A minibinder against a Bacillaceae peptidase S9 domain-containing protein

The surface this binder covers is formed by target helices and nearby loops, mixing hydrophobic side chains with polar and charged ones. The target is a peptidase S9 prolyl oligopeptidase catalytic domain-containing protein, possibly just one domain of it. All structures and binding effects here are computed estimates that experiments would have to confirm.

Target sequence: MGLMSDPYPSSITHDRYDVYINQDFIGQKYLLTAQESVHDIDEFLKNEGIKEFESYLDGDHYYIKAGENERRAAEVLKVYLQNR

Starting binder, 92 residues: HPSEENLELIAIIRYRKVNDDQIIDNTLYIYRDENGEYYGDIYARTNTGLEVKIKLYSSKEVLRHILDMISDDDGEYEVEGMPFEELRKLLQ

Structure prediction before any mutation:
């Protein structure tokens, strides 16, 4: 029935996140275990020397604002997402 | 190699990924801790000289990565150390 249009339970964990730098789609991150998090991307960027950025989660979309580091962040994250 | 966590290197896997825009040469170092849990370090180098380091934090991530690598029809890979079949046994 259409009135059972209650949102499907949104409590399910997202197993896949679409990742953006600013408004450019970069790729997808897949999570397979409870120990994995979309925020692993933040640690990766820091390890690559990109320490000044903002990130935020909106549903299954993960947005990163890297300011003057945008080009390098996009380059390294594309490689990361092909391997993660 | 990270030795701070008392990790034993058990395998090195070299493989190449190719996509429309780039060629990526990867070296995966697989380690095991004293509890039998596996970890990985991936060193990726693109055909333009970009170098990227990627960590695998669990046995499941290591196994998944190996299976994805083996399933890549366009991939070429070369293994040093423990063969894939032996690694799969240890991850059970």
């Amino acid at each position: 029935m259409g009135l059972m249009s209650d949102p499907y339970p949104s409590s399910i964990t997202h197993d896949r996140y679409d990742v953006y730098i600013n408004q450019d789609f970069i790729g997808q991150k897949y999570l397979l275990t409870a120990q994995e998090s979309v925020h692993d991307i933040d640690e990766f960027l820091k390890n690559e020397g990109i320490k000044e950025f903002e990130s935020y989660l909106d549903g299954d979309h993960y947005y990163i604002k890297a300011g003057e580091n945008e080009r390098r962040a996009a380059e390294v994250l594309k490689v990361y997402l092909q391997n993660r | 190699h990270p030795s701070e966590e008392n990790l034993e290197l058990i395998a090195i896997i070299r493989y190449r990924k190719v996509n429309d825009d780039q060629i990526i040469d990867n070296t995966l170092y697989i380690y095991r801790d004293e509890n039998g849990e596996y970890y990985g370090d991936i060193y990726a180098r693109t055909n333009t000289g970009l170098e990227v380091k990627i960590k695998l934090y669990s046995s499941k991530e290591v196994l998944r990565h190996i299976l994805d690598m083996i399933s890549d029809d366009d991939g070429e890979y070369e293994v040093e150390g423990m063969p894939f079949e032996e690694l799969r046994k240890l991850l059970q």

Each mutant is built on and compared with the incumbent, the best design so far. Residues belong to the binder unless assigned to the target.

Is there any binding penalty from Glu51→Ala with Val52→Asn? On strand 4, Glu51 grazes target Glu48 and Arg72, while Val52 nestles against target Phe44, Val76 and Val79.

Prediction: Yes, a large one. No reliable binding arrangement emerges. A polar amide probably suits that hydrophobic patch poorly, though Ala51 may contribute.

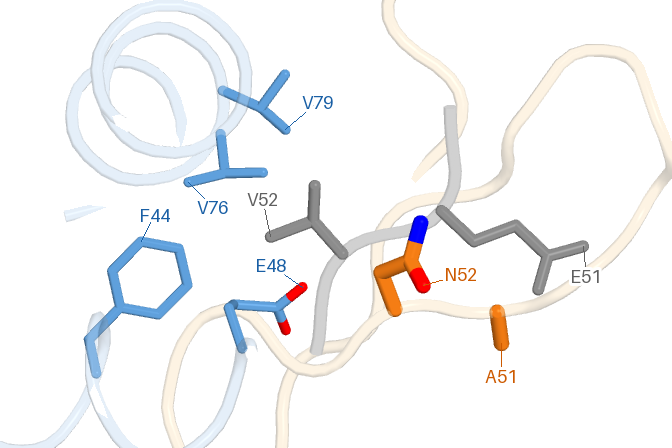
Val52→Asn and Glu51→Ala overlaid on the earlier pose, with old side chains gray, new ones orange, and target Phe44, Glu48, Val76 and Val79 blue. Dashes in these pictures mark polar contacts in a single prediction; the description keeps to bonds found in a majority of the models.

Do Gln22→Glu and Arg64→Gly improve binding? Gln22, on strand 2, hydrogen-bonds to target Gln82. Arg64, on helix 1, rests on target Leu32 near the likewise positive target Arg84.

Prediction: No, they are roughly neutral. The hydrogen bond disappears and Gly64 only brushes target Leu32. Relief of charge repulsion may offset these losses.

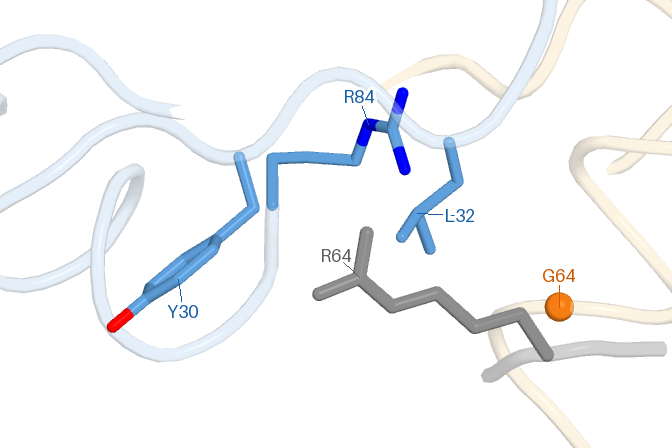
Arg64→Gly with target Tyr30, Leu32 and Arg84.

How should Gly75→Asp rank against the incumbent? This loop glycine has no lasting contact with the target.

Prediction: Above it, so Asp75 is kept. It makes no contact either, but Lys17 and Asn19 now lean on target Gln82, and Ile42 on target Asn83. Ile54 leaves target Arg84, Lys60 leaves target Thr33, and Glu61 escapes the like charge of target Glu36. The benefit appears indirect.

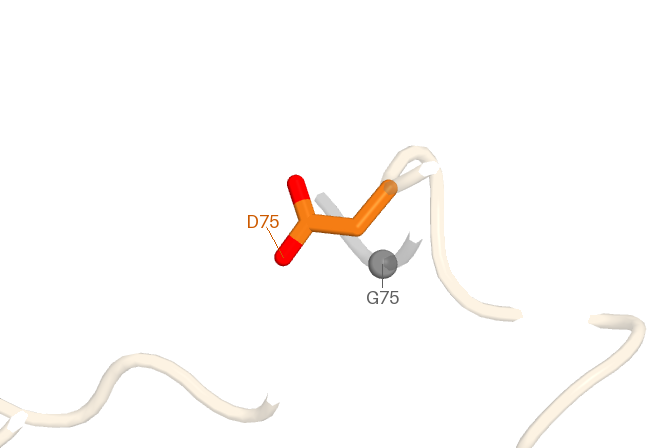
Gly75→Asp, with no target residue near enough to draw.

Do Thr48→Ser, Leu50→Val and Tyr57→Glu carry a binding penalty? Leu50, on strand 4, lies against target Glu75 and Val76. The other two sit in loops without persistent contacts.

Prediction: Yes, a heavy one. Val50 reaches only target Glu75, and contacts shift elsewhere. Lost hydrophobic reach is a plausible cause, but no mutation is isolated.

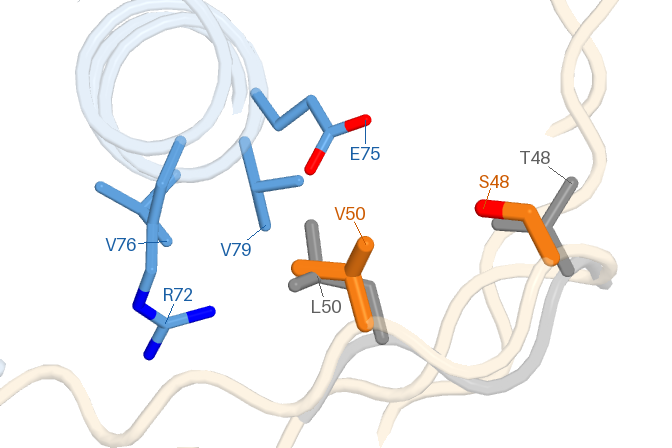
Leu50→Val and Thr48→Ser with target Arg72, Glu75, Val76 and Val79.

Do Lys17→Leu and Asn19→Asp strengthen binding? Both strand 1 residues touch target Gln82, and Asn19 also hydrogen-bonds to it.

Prediction: Yes, and both are carried forward. The contacts are unchanged, so they do not explain the gain. Leucine may pack more snugly, or aspartate may accept a stronger hydrogen bond.

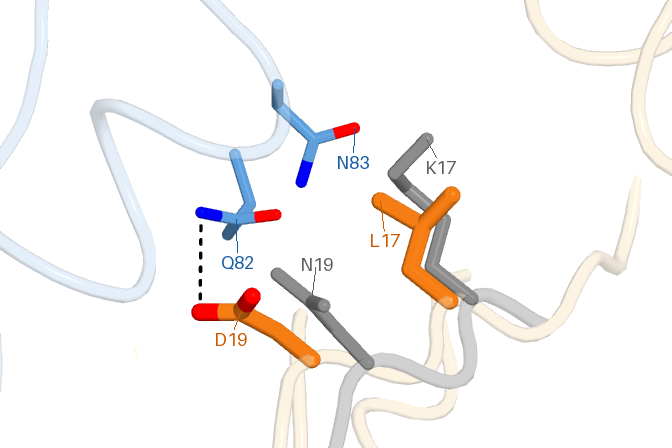
Lys17→Leu and Asn19→Asp with target Gln82 and Asn83.

Where does Asp19→Glu with Lys55→Ala rank? Asp19 hydrogen-bonds to target Gln82, while Lys55, on strand 4, skims target Asn47.

Prediction: Below the incumbent. Glu19 still touches target Gln82 but loses the hydrogen bond, perhaps because its extra carbon misplaces the carboxylate. Ala55 loses its slight contact and could share responsibility.

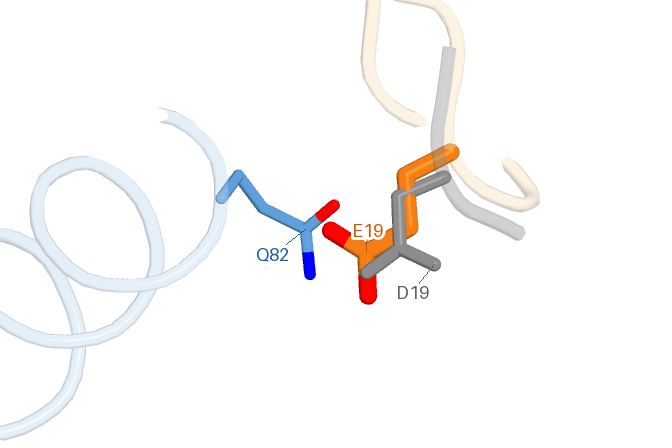
Asp19→Glu with target Gln82.

Is there a binding cost to Ile54→Gly? This strand 4 isoleucine presses on target Tyr80 and Asn83.

Prediction: Yes, a large cost. Gly54 holds neither contact, and Leu56 comes away from target Arg84. Removing the side chain probably leaves a cavity and loosens the strand.

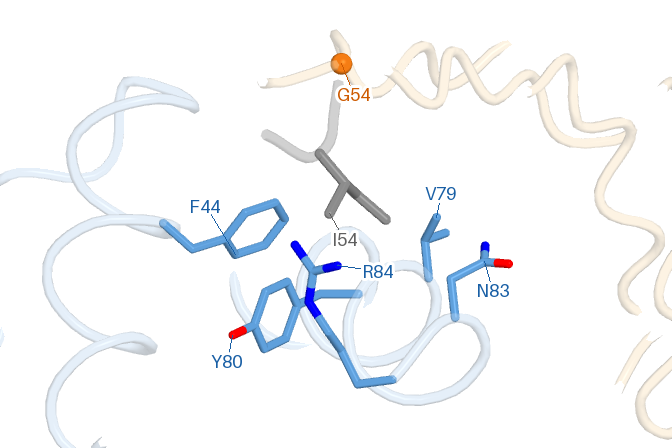
Ile54→Gly with target Phe44, Val79, Tyr80, Asn83 and Arg84.

Do Ile42→Val, Ile54→Val and Lys55→Ile improve binding? Ile42, on strand 3, meets target Asn83, Ile54 meets target Tyr80 and Asn83, and Lys55 grazes target Asn47.

Prediction: No, they weaken it. Val54 keeps both partners, but Val42 scarcely reaches target Asn83. Ile55 brushes target Arg84, which Leu56 releases. The shorter valines may fill the interface less well, though the three effects cannot be separated.

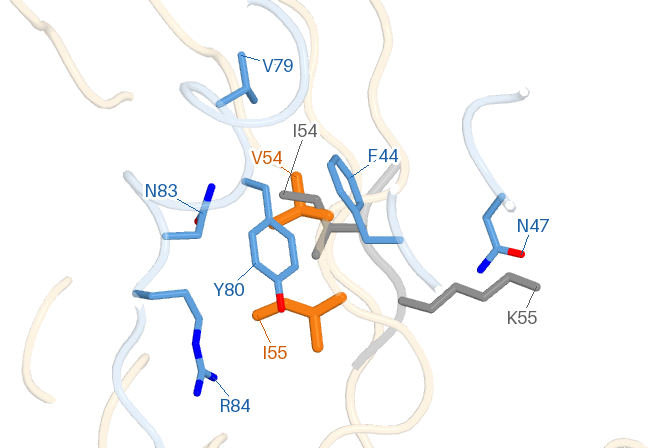
Ile54→Val and Lys55→Ile with target Phe44, Asn47, Val79, Tyr80, Asn83 and Arg84.

How does Thr48→Ser with Asp74→Gly compare with the incumbent? Neither loop residue touches the target consistently.

Prediction: About level. Neither replacement gains a contact. Serine seems tolerated at 48, which points toward Val50 or Glu57 as the source of the earlier loss.

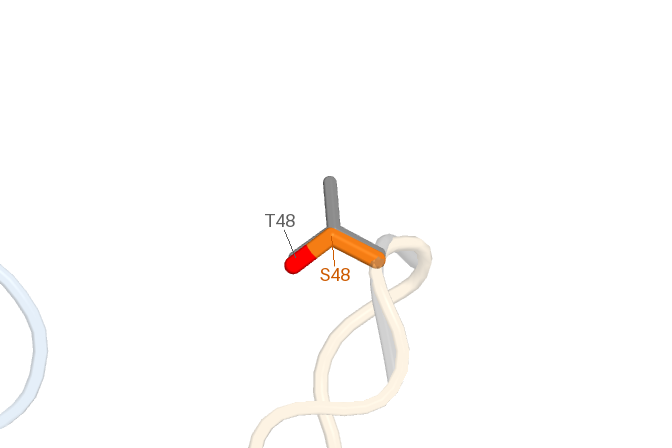
Thr48→Ser, with no target residue in drawing range.

Is there any binding penalty from Leu17→Phe, Asn26→Ala and Glu51→Lys? Leu17 rests on target Gln82, Asn26 on strand 2 hydrogen-bonds to target Asn83, and Glu51 skims target Glu48.

Prediction: Yes, a severe one. Phe17 spreads onto target Asn83, while Ala26 loses the hydrogen bond and Ile54 loses its contact with that asparagine. Lys51 still only skims target Glu48. Disruption around target Asn83 is a likely, though unisolated, cause.

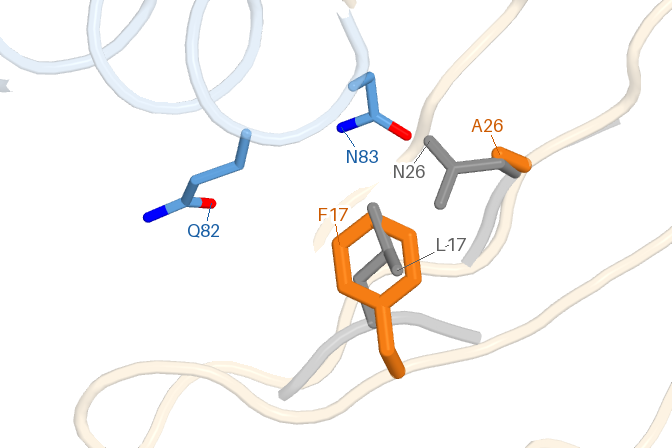
Leu17→Phe and Asn26→Ala with target Gln82 and Asn83.

Do Val52→His and Glu86→Leu help binding? Val52 sits against target Phe44, Val76 and Val79, whereas Glu86, on helix 2, has no stable contact.

Prediction: No, they make it far worse. The binder adopts a different pose in which neither new residue engages the target. Histidine, like asparagine, is probably too polar and bulky for this patch, although both came with a second mutation.

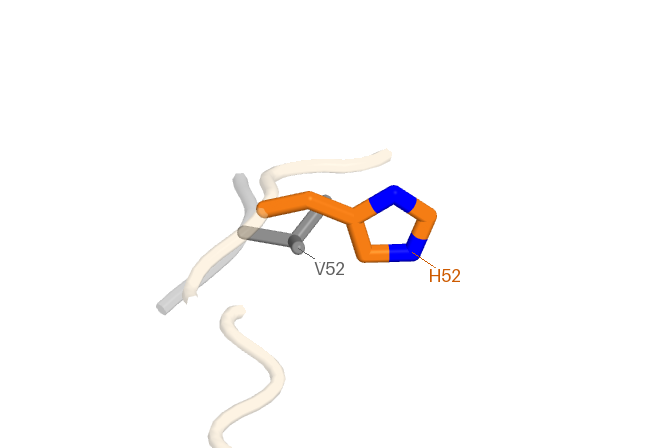
Val52→His, with the incumbent overlaid on the mutant's pose and no target residue near enough to draw.

How should Gln22→Leu, Thr48→Ser and Ser58→Pro together rank? Gln22 now only grazes target Val79, and the two loop residues lack regular contacts.

Prediction: Above the incumbent, so all three are kept. Leu22 lies against target Glu75 and Lys78, and both Ser48 and Thr46 hydrogen-bond to that glutamate. Pro58 makes no contact. Val52 adds target Glu48 and Ile54 adds target Val79, while Asp19 loses its hydrogen bond and Val62 leaves target Arg84. Since Ser48 brought no gain earlier, Leu22 or Pro58 may help position it.

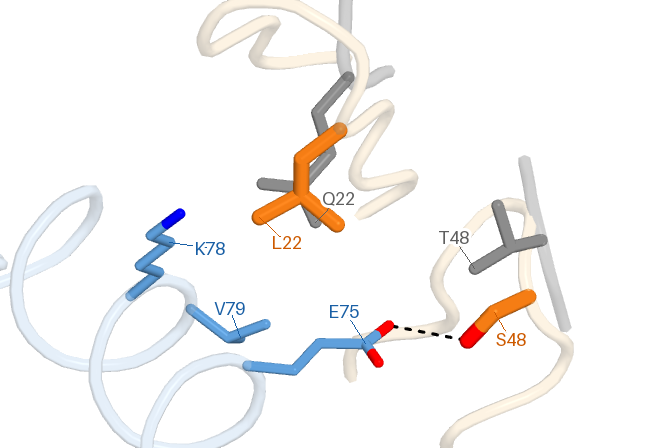
Gln22→Leu and Thr48→Ser with target Glu75, Lys78 and Val79.

Do Ser3→Pro and Glu4→Tyr cost any binding? Both occupy the N-terminal loop, without lasting target contacts.

Prediction: No cost, and no bonus either. The replacements also stay clear of the target, which probably explains the indifference.

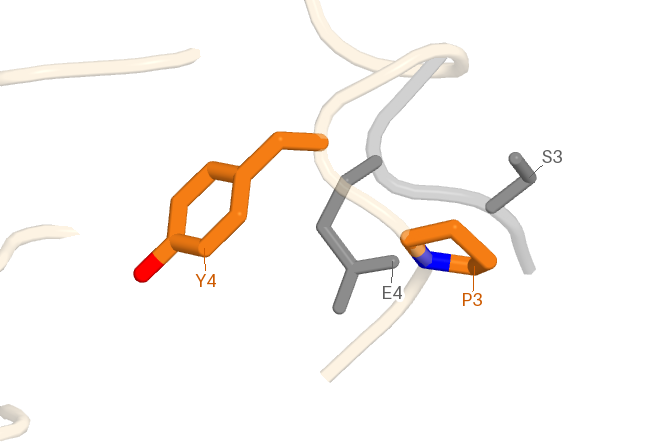
Ser3→Pro and Glu4→Tyr, with no target residue close enough to show.

Do Ile42→Thr and Glu51→Gln improve binding? Ile42 leans on target Asn83, and Glu51 brushes target Glu48.

Prediction: No, they weaken it greatly. Gln51 keeps its glancing contact, but Thr42, like valine before it, hardly reaches target Asn83. Lys53 loses its backbone hydrogen bond to target Glu48. New contacts from Ile54 to target Phe44 and Tyr57 to target Glu36 do not compensate. Position 42 may need isoleucine's bulk, though Gln51 could also matter.

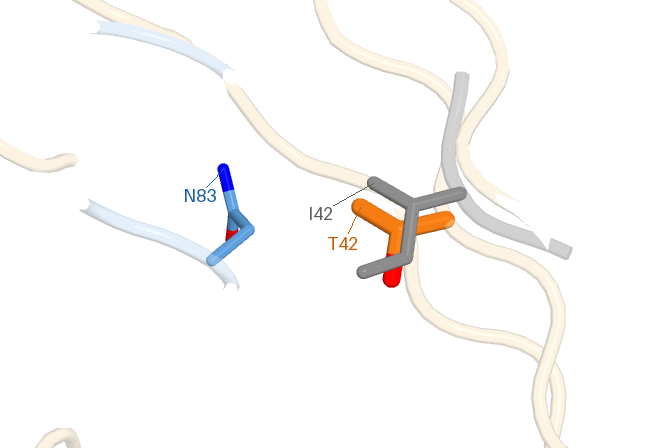
Ile42→Thr with target Asn83.

Where does Lys55→Pro rank? In this incumbent, Lys55 has no regular target contact.

Prediction: Below the incumbent. Pro55 has none either, yet Leu22, Thr46 and Ser48 all lose hold of target Glu75. Proline lacks a backbone NH and may distort strand 4, shifting the neighboring structure.

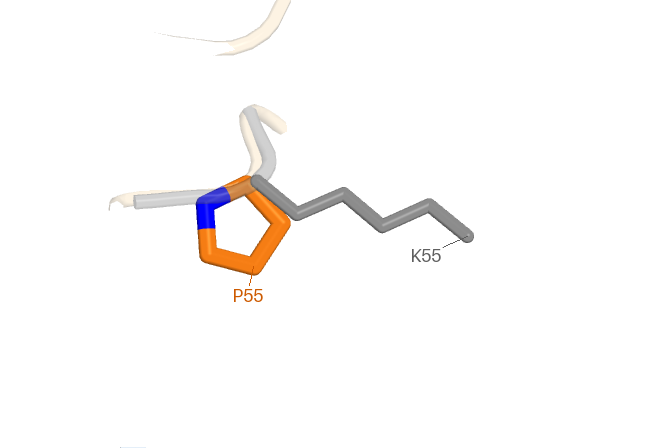
Lys55→Pro, with no target residue nearby to draw.

Is there any binding penalty from Asn35→Asp, Tyr57→Asp and Glu61→Asn? Among the loop residues, Asn35 has no steady contact and Tyr57 rests on target Gln35. Glu61, on helix 1, grazes target Leu32 and Thr33.

Prediction: Yes, a penalty. Asp35 remains out of contact and Asn61 skims target Leu32, while Asp57 lies near the negative target Glu36. His65 gains a hydrogen bond to the backbone of target Arg84, but Lys53 and Val52 release target Glu48, and Asp19 leaves target Gln82. Repulsion at 57 may contribute, as it may have with Glu57.

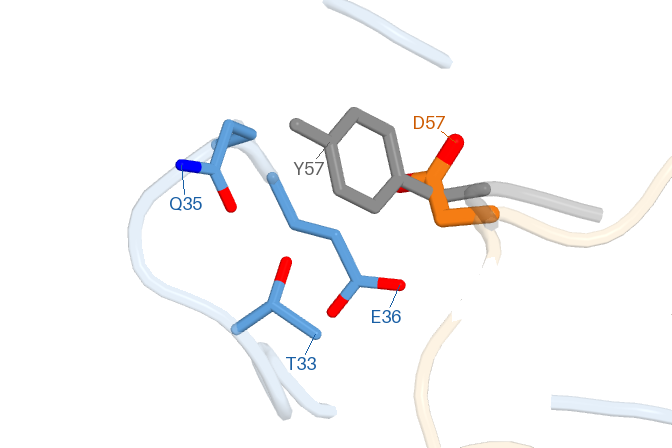
Tyr57→Asp with target Thr33, Gln35 and Glu36.

The best design carries Lys17→Leu, Asn19→Asp, Gln22→Leu, Thr48→Ser, Ser58→Pro and Gly75→Asp. It is predicted to bind far better than the start, with a confidently modelled interface.

Final binder: HPSEENLELIAIIRYRLVDDDLIIDNTLYIYRDENGEYYGDIYARTNSGLEVKIKLYPSKEVLRHILDMISDDDDEYEVEGMPFEELRKLLQ

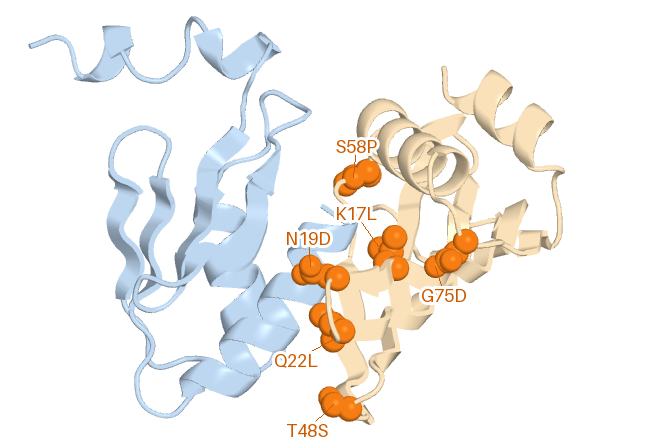
The final complex, target pale blue and binder pale orange, with side chains that differ from the start as orange spheres.

The predictions favor a hydrophobic strand 4, with Leu50, Val52 and Ile54 covering target Phe44, Val76, Val79 and Tyr80, and the backbone of Lys53 bonded to target Glu48. Ile54 has the most direct support, since its side chain was removed alone. Around this core, they favor hydroxyls at 46 and 48 and leucine at 22 for target Glu75. Leu17, Asp19 and Ile24 cover target Gln82, while target Asn83 takes packing from Ile42 and hydrogen bonds from Tyr15 and Asn26.

They disfavor glycine at 54 and proline at 55. On evidence from combined mutations, they also argue against polar residues at 52, smaller ones at 26, 42 and 50, and acids at 57. Glu51 is best left alone, since every mutant replacing it fared far worse, though each carried another plausible cause.